# Tuning a nanobody against a Mycoplasma yeatsii surface protein

The target is a BspA family leucine-rich repeat surface protein from Mycoplasma yeatsii, possibly a single domain of it: MGDKFDTSQVTTIERMFRGAESFNQNINTQEKQKADGSKYTAWDVSKVRDVSAMFQNARAFNQDISKWNVTINDTELFKNFNSGANAEFKDQKLPEKIRNSLRTNS

The starting binder is a 117-residue nanobody: DVQLVESGGGVVQPGGSLRLSCVASGYTISNSWSGWYRQAPGKEREKVAHIFHIGLTDYADSAKGRFTISRDESKNTVYLQMNSLRPEDTAAYYCRAFDRYPDRDYWGQGTLVTVSS

Modelled complex:
Amino acid sequence: MGDKFDTSQVTTIERMFRGAESFNQNINTQEKQKADGSKYTAWDVSKVRDVSAMFQNARAFNQDISKWNVTINDTELFKNFNSGANAEFKDQKLPEKIRNSLRTNS
Amino acid sequence: DVQLVESGGGVVQPGGSLRLSCVASGYTISNSWSGWYRQAPGKEREKVAHIFHIGLTDYADSAKGRFTISRDESKNTVYLQMNSLRPEDTAAYYCRAFDRYPDRDYWGQGTLVTVSS
């Protein structure tokens, strides 16, 4: 149930999928509804402080996560975000801040 | 010194259930992802299930709906509940842990599951 996961209070996910070479679930930010009818945002990453190496060597992961609202400003905390990952997990699939950081440094 | 010790394997008839346990020492199971892999005779080792430190789970297609990965942090133990077992589930089952700090990949020595009529 990766697409329903509530991360709104999560602050630490750096390296979380590093080396998870078969993981490939939809984890993009999206609005969901609880059983009581109330709404929440799945994969709200606005409180996450560090995403370094999160998908390093995650060779199967190829989902769109472009809706992630990454609030991190220090590009060291994006280091190796997708190094060695699936070759198609790039560009428009990435959160805007990370995509822009990679373009600036290329 | 990290150790992963699996237990709970055995011989069971088709349709039966087993629960595998993986007790970790020198490693805190909530620090990164843990999982179960299996290797049948003549086949390559394959993923069965992962559990990530925030509680997110991931299953191979062959395991979905029949197997459940879980953990008990107070016992530093990862479990695989296997229901509706089939002969093709016969394999050695290995616990794996991937520690975020340090960056290390650990394997248990395996526990044998045999599903036979």

All structures and binding effects here are model predictions, not experimental findings. Residues are numbered sequentially along each chain, without an antibody numbering scheme.

The site consists mostly of loops. The nanobody's CDR2 covers a hydrophobic patch formed by the target's Phe5, Met16, Phe17, Ala20, Phe23 and Trp43, while CDR3 faces the target's charged Glu14, Arg15, Arg18 and Glu21. Each round mutates the baseline, meaning the best nanobody so far.

## Round 1

Is isoleucine 54 to alanine a gain-of-affinity mutation?

No, predicted affinity falls sharply. In CDR2, Ile54 rests against the target's Phe5 and Met16, whereas alanine reaches only Phe5. The binder's Leu56 picks up Met16, but the smaller side chain probably leaves the patch underfilled.

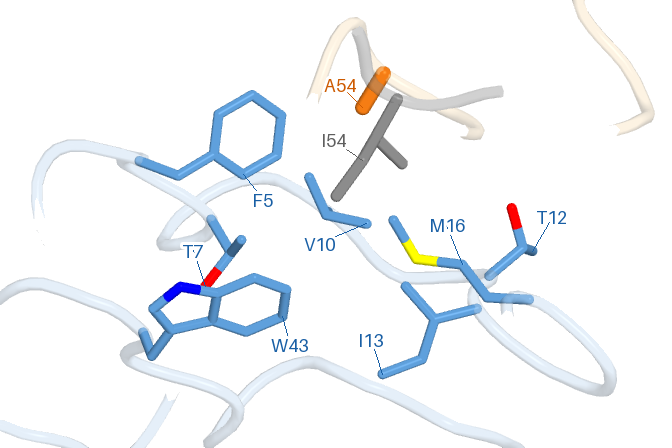
Isoleucine 54 to alanine near the target's Phe5 and Met16, with the old side chain gray, the new one orange and target residues blue. Dashes in these pictures mark polar contacts in a single prediction; the discussion ignores those that don't recur across predictions.

## Round 2

Does tyrosine 101 to methionine give a stronger binder than the baseline, or a weaker one?

Neither; predicted binding is about equal. This CDR3 tyrosine lies against the target's Arg15, which methionine only grazes. Elsewhere, the binder's Ile54 gains contact with Trp43, and its Asp58 stops packing against Gln25. The ring's contact seems dispensable, and Tyr101 stays.

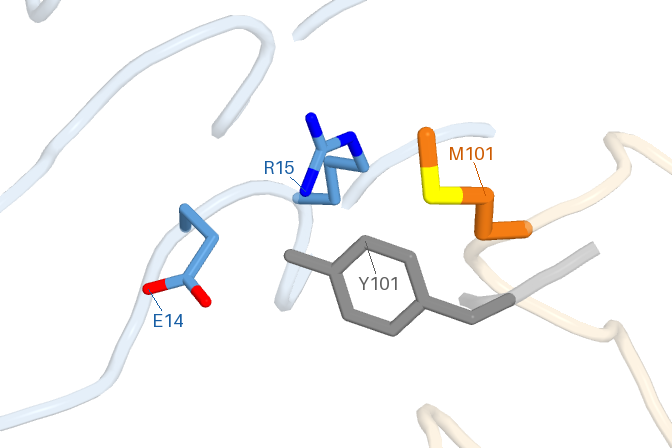
Tyrosine 101 to methionine beside the target's Glu14 and Arg15.

## Round 3

Do phenylalanine 52 to asparagine and leucine 56 to phenylalanine together make the association less stable?

Yes, predicted stability drops steeply, and the model finds no reliable binding arrangement. In the baseline, Phe52 contacts the target's Met16, Phe17, Ala20 and Phe23, and Leu56 contacts Phe5, Phe17, Phe23 and Trp43. Either added polarity or crowding could spoil this CDR2 core.

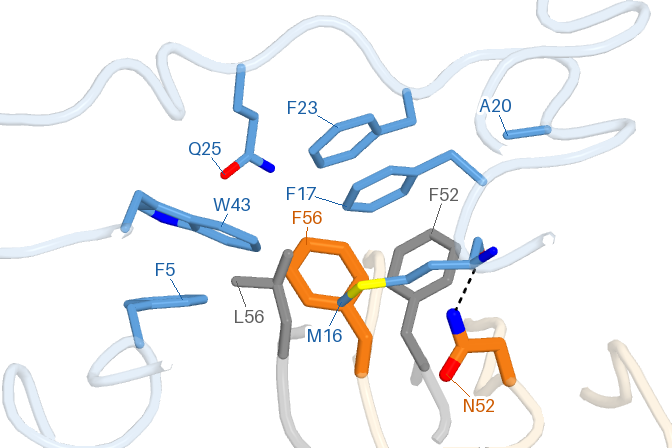
Phenylalanine 52 to asparagine and leucine 56 to phenylalanine among the target's Phe5, Phe17, Phe23 and Trp43.

## Round 4

Is phenylalanine 98 to histidine harmful or helpful to the complex?

Helpful, the model predicts, and His98 joins the baseline. Phenylalanine in CDR3 packs against the target's Arg18, while histidine hardly reaches it. A more polar ring may suit these charged surroundings, but the contacts do not explain the gain.

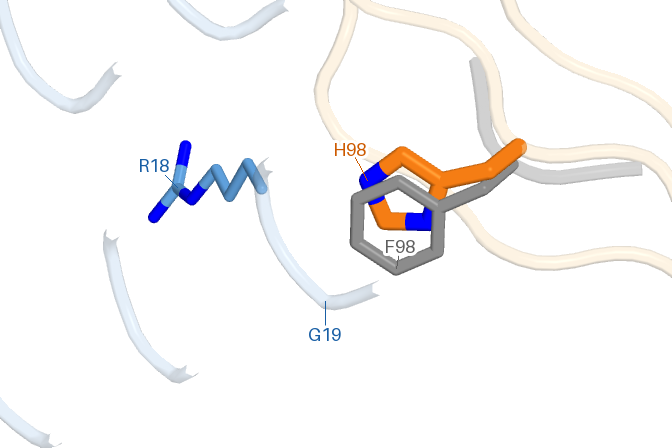
Phenylalanine 98 to histidine near the target's Arg18 and Gly19.

## Round 5

Do phenylalanine 52 to methionine and aspartate 58 to tyrosine make the binder stick better?

No, predicted binding is much worse, with no dependable placement on the target. The pair removes a ring from the hydrophobic patch and enlarges Asp58, a CDR2 residue that touches the target's Phe23 and hydrogen-bonds to Gln25. This round cannot apportion the loss.

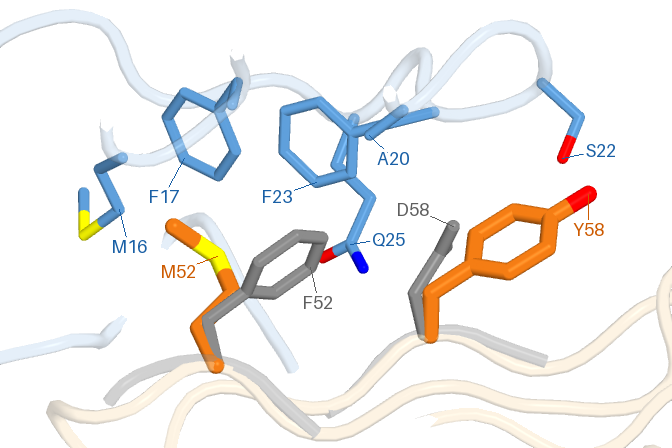
Phenylalanine 52 to methionine and aspartate 58 to tyrosine, laid onto the earlier pose near the target's Phe17, Phe23 and Gln25.

## Round 6

Is arginine 100 to phenylalanine a gain-of-affinity mutation?

No, it reduces predicted affinity. Arg100 in CDR3 forms a salt bridge with the target's Glu14 and hydrogen-bonds to its backbone. Phenylalanine lies against Arg15, Met16 and Arg18, with a backbone hydrogen bond to Arg18, but abandons Glu14. The binder's Tyr101 also loses a hydrogen bond to Glu14, so leaving that acid unpartnered is the likely cost.

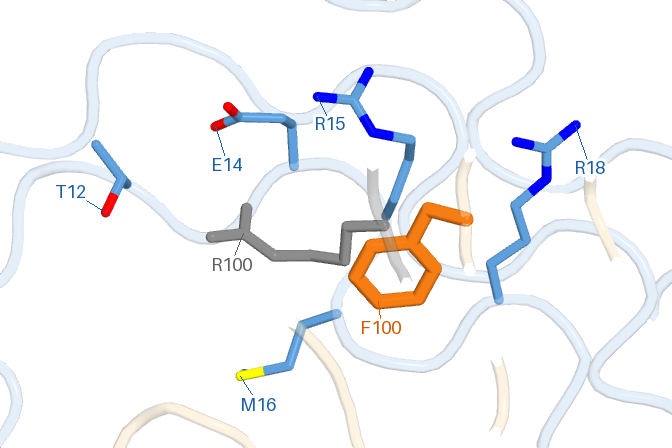
Arginine 100 to phenylalanine near the target's Glu14, Arg15, Met16 and Arg18.

## Round 7

With phenylalanine 52 to aspartate and tyrosine 101 to isoleucine, is the binder stronger or weaker?

Far weaker, by prediction, and its position on the target is uncertain. Aspartate brings charge to the hydrophobic patch, while isoleucine replaces a tyrosine that contacts the target's Glu14 and Arg15. Since position 101 tolerates methionine, aspartate is the likelier cause, though it is not tested alone.

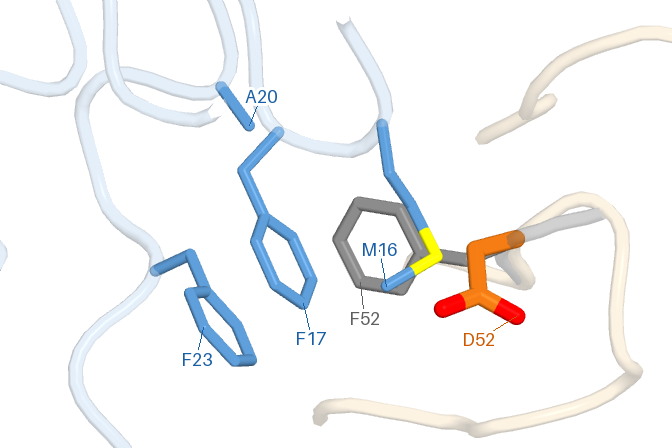
Phenylalanine 52 to aspartate, laid onto the earlier pose among the target's Met16, Phe17, Ala20 and Phe23.

## Round 8

Does phenylalanine 52 to methionine alone make the association less stable?

Yes, predicted stability declines. Methionine keeps the target's Met16 and Phe17 but misses Ala20 and Phe23. The binder's Trp33 also loses Ala20 and its hydrogen bond to the Arg18 backbone. Hydrophobicity alone seems insufficient: the broad, rigid ring probably spans the patch and steadies its neighbors.

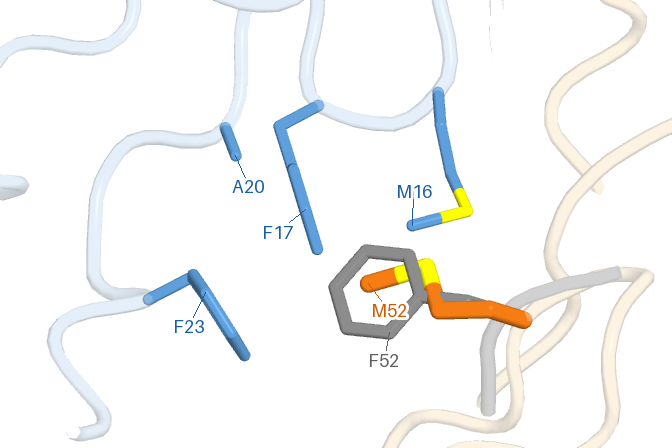
Phenylalanine 52 to methionine among the target's Met16, Phe17, Ala20 and Phe23.

## Round 9

Is proline 102 to serine harmful or helpful to the complex?

Helpful in the prediction, so Ser102 is carried forward. Neither residue at this CDR3 position touches the target consistently. However, the binder's Tyr101 gains a backbone hydrogen bond to Arg18, its Arg100 loses one to Arg15, and its His53 reaches Ile13. Removing proline's constraint may let the loop settle better.

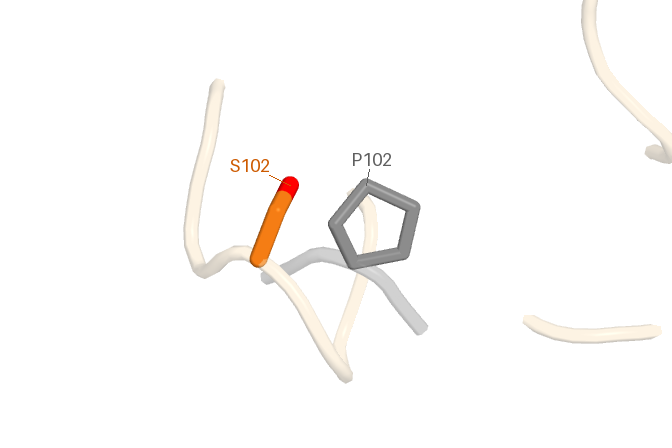
Proline 102 to serine, with no target residue close enough to be drawn.

## Round 10

Does aspartate 58 to tryptophan make the binder stick better?

No, predicted binding deteriorates greatly, and no convincing arrangement emerges. Aspartate fits against the target's Phe23 and Gln25 and hydrogen-bonds to the latter. A bulky indole probably cannot reproduce that compact polar fit.

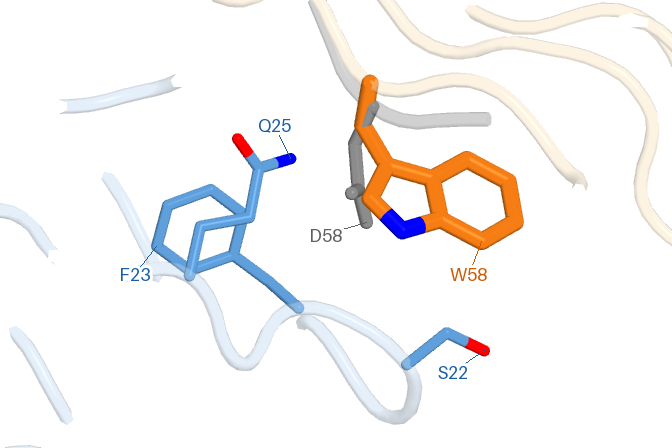
Aspartate 58 to tryptophan beside the target's Ser22, Phe23 and Gln25.

## Round 11

Do histidine 53 to arginine and arginine 100 to phenylalanine together bring a gain in affinity?

Yes, predicted affinity improves, and both enter the baseline. In CDR2, Arg53 keeps histidine's contacts with the target's Ile13 and Met16 and trades a hydrogen bond to the Thr12 backbone for one to the Glu14 backbone. It also takes over the Glu14 salt bridge from position 100, where phenylalanine retains Arg15 and Arg18 contacts. That handover may explain the contrast with round 6, although neither mutation is isolated on this baseline.

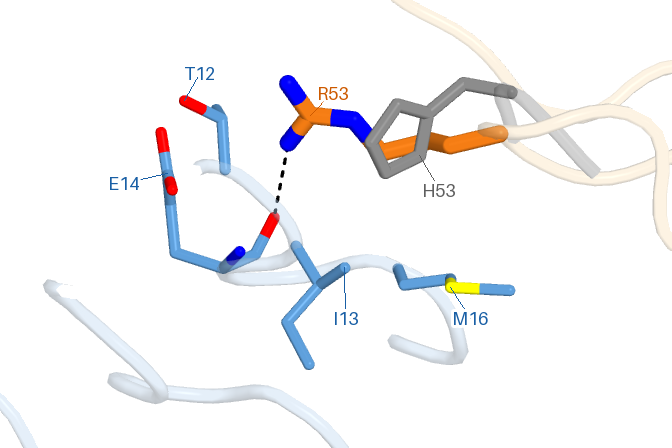
Histidine 53 to arginine near the target's Thr12, Ile13, Glu14 and Met16.

## Round 12

Does threonine 57 to phenylalanine give a stronger binder or a weaker one?

A weaker one, the model predicts. This CDR2 position keeps its backbone hydrogen bond to the target's Gln25, and the ring adds contact with Met1. The binder's Asp103 even regains a salt bridge with Arg18, so the contacts leave the decline unexplained.

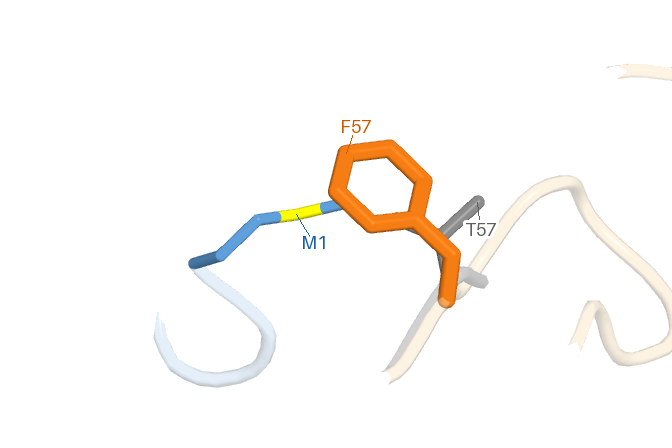
Threonine 57 to phenylalanine beside the target's Met1.

## Round 13

Do phenylalanine 52 to glutamate and leucine 56 to asparagine make the association less stable?

Yes, predicted stability falls dramatically, leaving no trustworthy model of the complex. Both original residues nestle against the target's Met16, Phe17 and Phe23. Burying an acid and an amide there would probably cost their bonds to water with little in return.

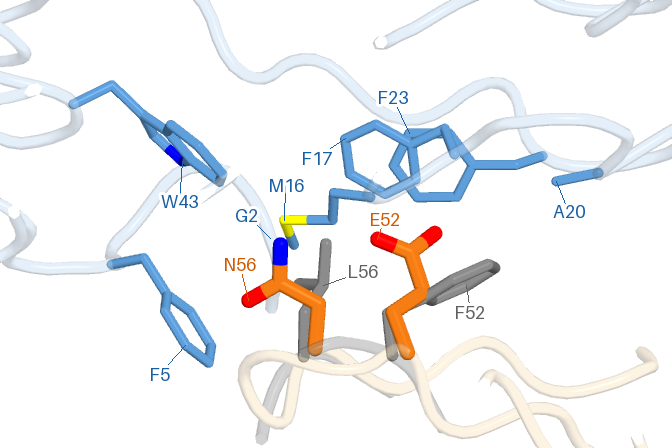
Phenylalanine 52 to glutamate and leucine 56 to asparagine, laid onto the earlier pose near the target's Met16, Phe17 and Phe23.

## Round 14

Is aspartate 58 to serine harmful or helpful to the complex?

Very harmful, by prediction. Serine still hydrogen-bonds to the target's Gln25 but loses contact with Phe23, and the binder's Thr57 loses its backbone bond to Gln25. With tryptophan also faring badly, aspartate's particular size and charge may be what holds this stretch in place.

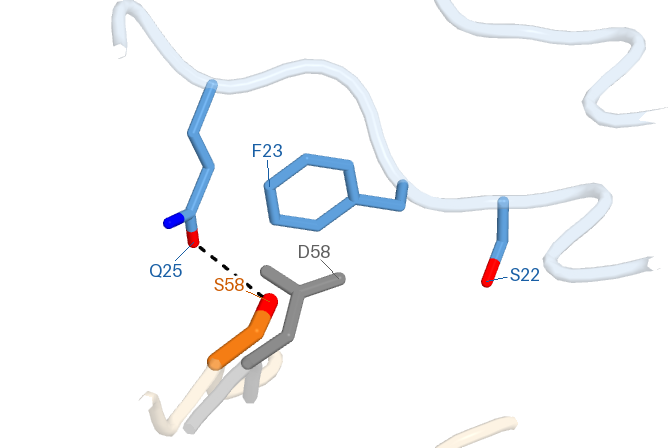
Aspartate 58 to serine beside the target's Phe23 and Gln25.

## Round 15

Does tyrosine 101 to phenylalanine make the binder stick better?

No, predicted binding stays roughly where it is. Both residues lean on the target's Arg15 and make a backbone hydrogen bond to Arg18. The hydroxyl appears to add little, and the baseline keeps tyrosine.

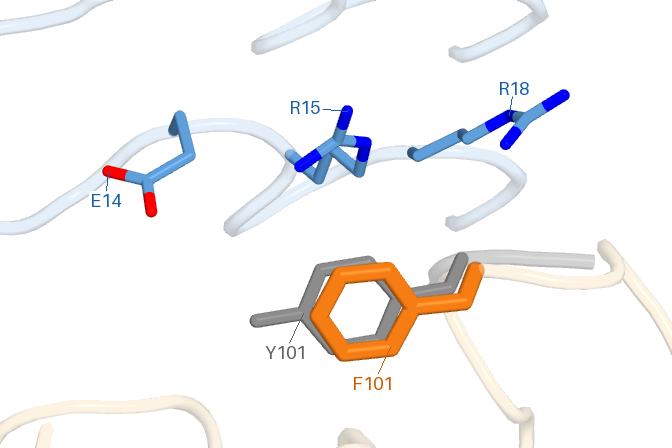
Tyrosine 101 to phenylalanine near the target's Arg15 and Arg18.

## Round 16

Is phenylalanine 100 to threonine a gain-of-affinity mutation?

No, predicted affinity is essentially unchanged, and Phe100 remains. Threonine preserves the contact with the target's Arg15 and the backbone bond to Arg18, and also packs against Arg18. Elsewhere, new hydrogen bonds may offset lost packing on Met16. With the binder's Arg53 serving Glu14, a ring here seems unnecessary.

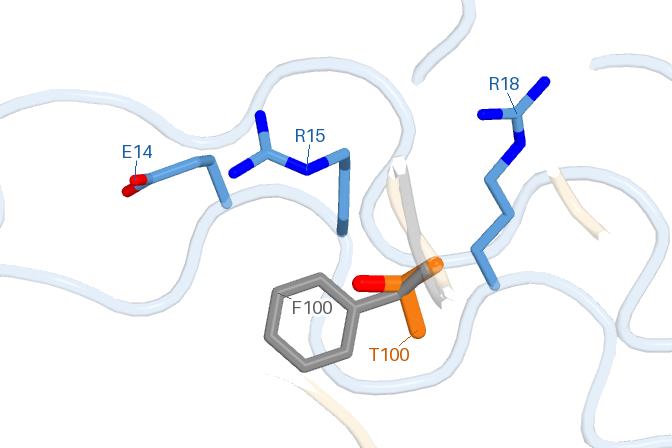
Phenylalanine 100 to threonine near the target's Glu14, Arg15 and Arg18.

## Round 17

Does arginine 53 to glutamine give a stronger binder or a weaker one?

A weaker one, as modelled. Shorter, neutral glutamine keeps the target's Met16 but loses Ile13 and both the salt bridge and hydrogen bond to Glu14. This supports the inference that Glu14 needs a positive partner.

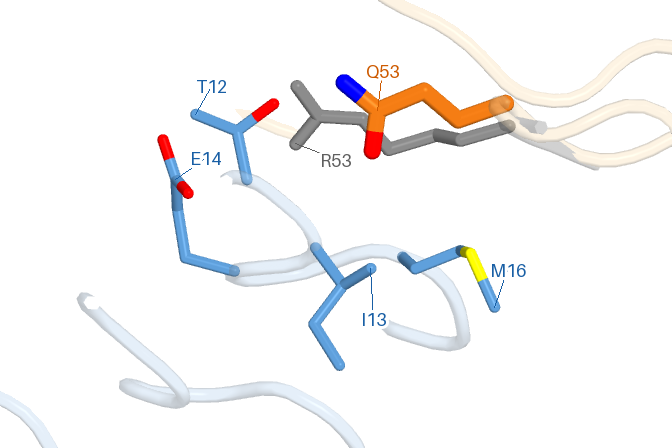
Arginine 53 to glutamine near the target's Ile13, Glu14 and Met16.

## Round 18

Does histidine 98 to asparagine make the association less stable?

Yes, the predicted loss is large. In this baseline, His98 hydrogen-bonds to the target's Arg18 backbone and rests on Gly19, while asparagine only brushes Arg18. The binder's Tyr101 also loses its packing against Arg15. Histidine may combine the reach asparagine lacks with the polarity phenylalanine lacks.

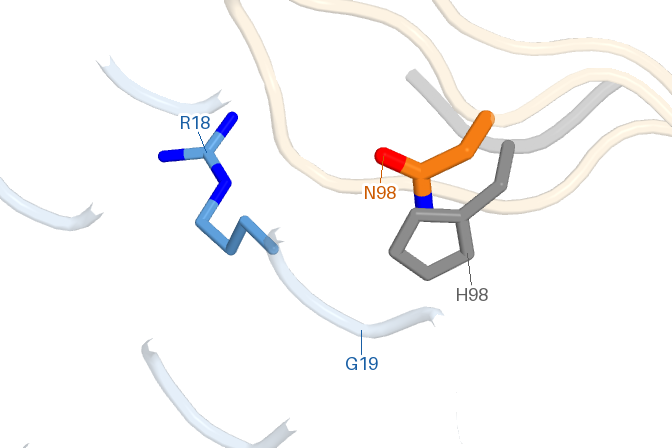
Histidine 98 to asparagine near the target's Arg18 and Gly19.

## What does this target want from a binder?

The best design comes from round 11 and combines histidine 53 to arginine, phenylalanine 98 to histidine, arginine 100 to phenylalanine and proline 102 to serine. It is predicted to bind far better than the start, with a confidently modelled interface.

Its sequence is: DVQLVESGGGVVQPGGSLRLSCVASGYTISNSWSGWYRQAPGKEREKVAHIFRIGLTDYADSAKGRFTISRDESKNTVYLQMNSLRPEDTAAYYCRAHDFYSDRDYWGQGTLVTVSS

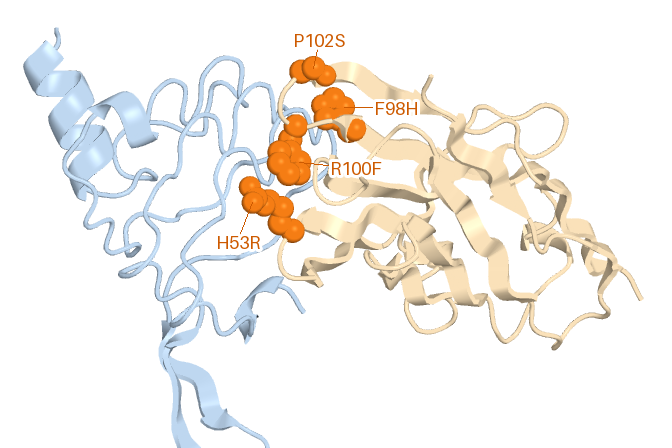
The final complex, with the target pale blue, the binder pale orange and side chains that differ from the start as orange spheres.

The predictions favor a well-filled hydrophobic core in the binder's CDR2: aromatic Phe52, branched Ile54 and Leu56, though Leu56 is only changed alongside Phe52. Around it, they favor aspartate at 58 facing the target's Gln25, histidine at 98 beside its Arg18 and Gly19, and a positive partner for its Glu14, supplied here by Arg53. Serine is preferred to proline at 102. Position 101 tolerates some variation, as does 100 once Arg53 is present.

The predictions argue against shrinking the core or making it polar, replacing Asp58 with serine or tryptophan, putting phenylalanine at 57 or asparagine at 98, and leaving the target's Glu14 without a salt bridge.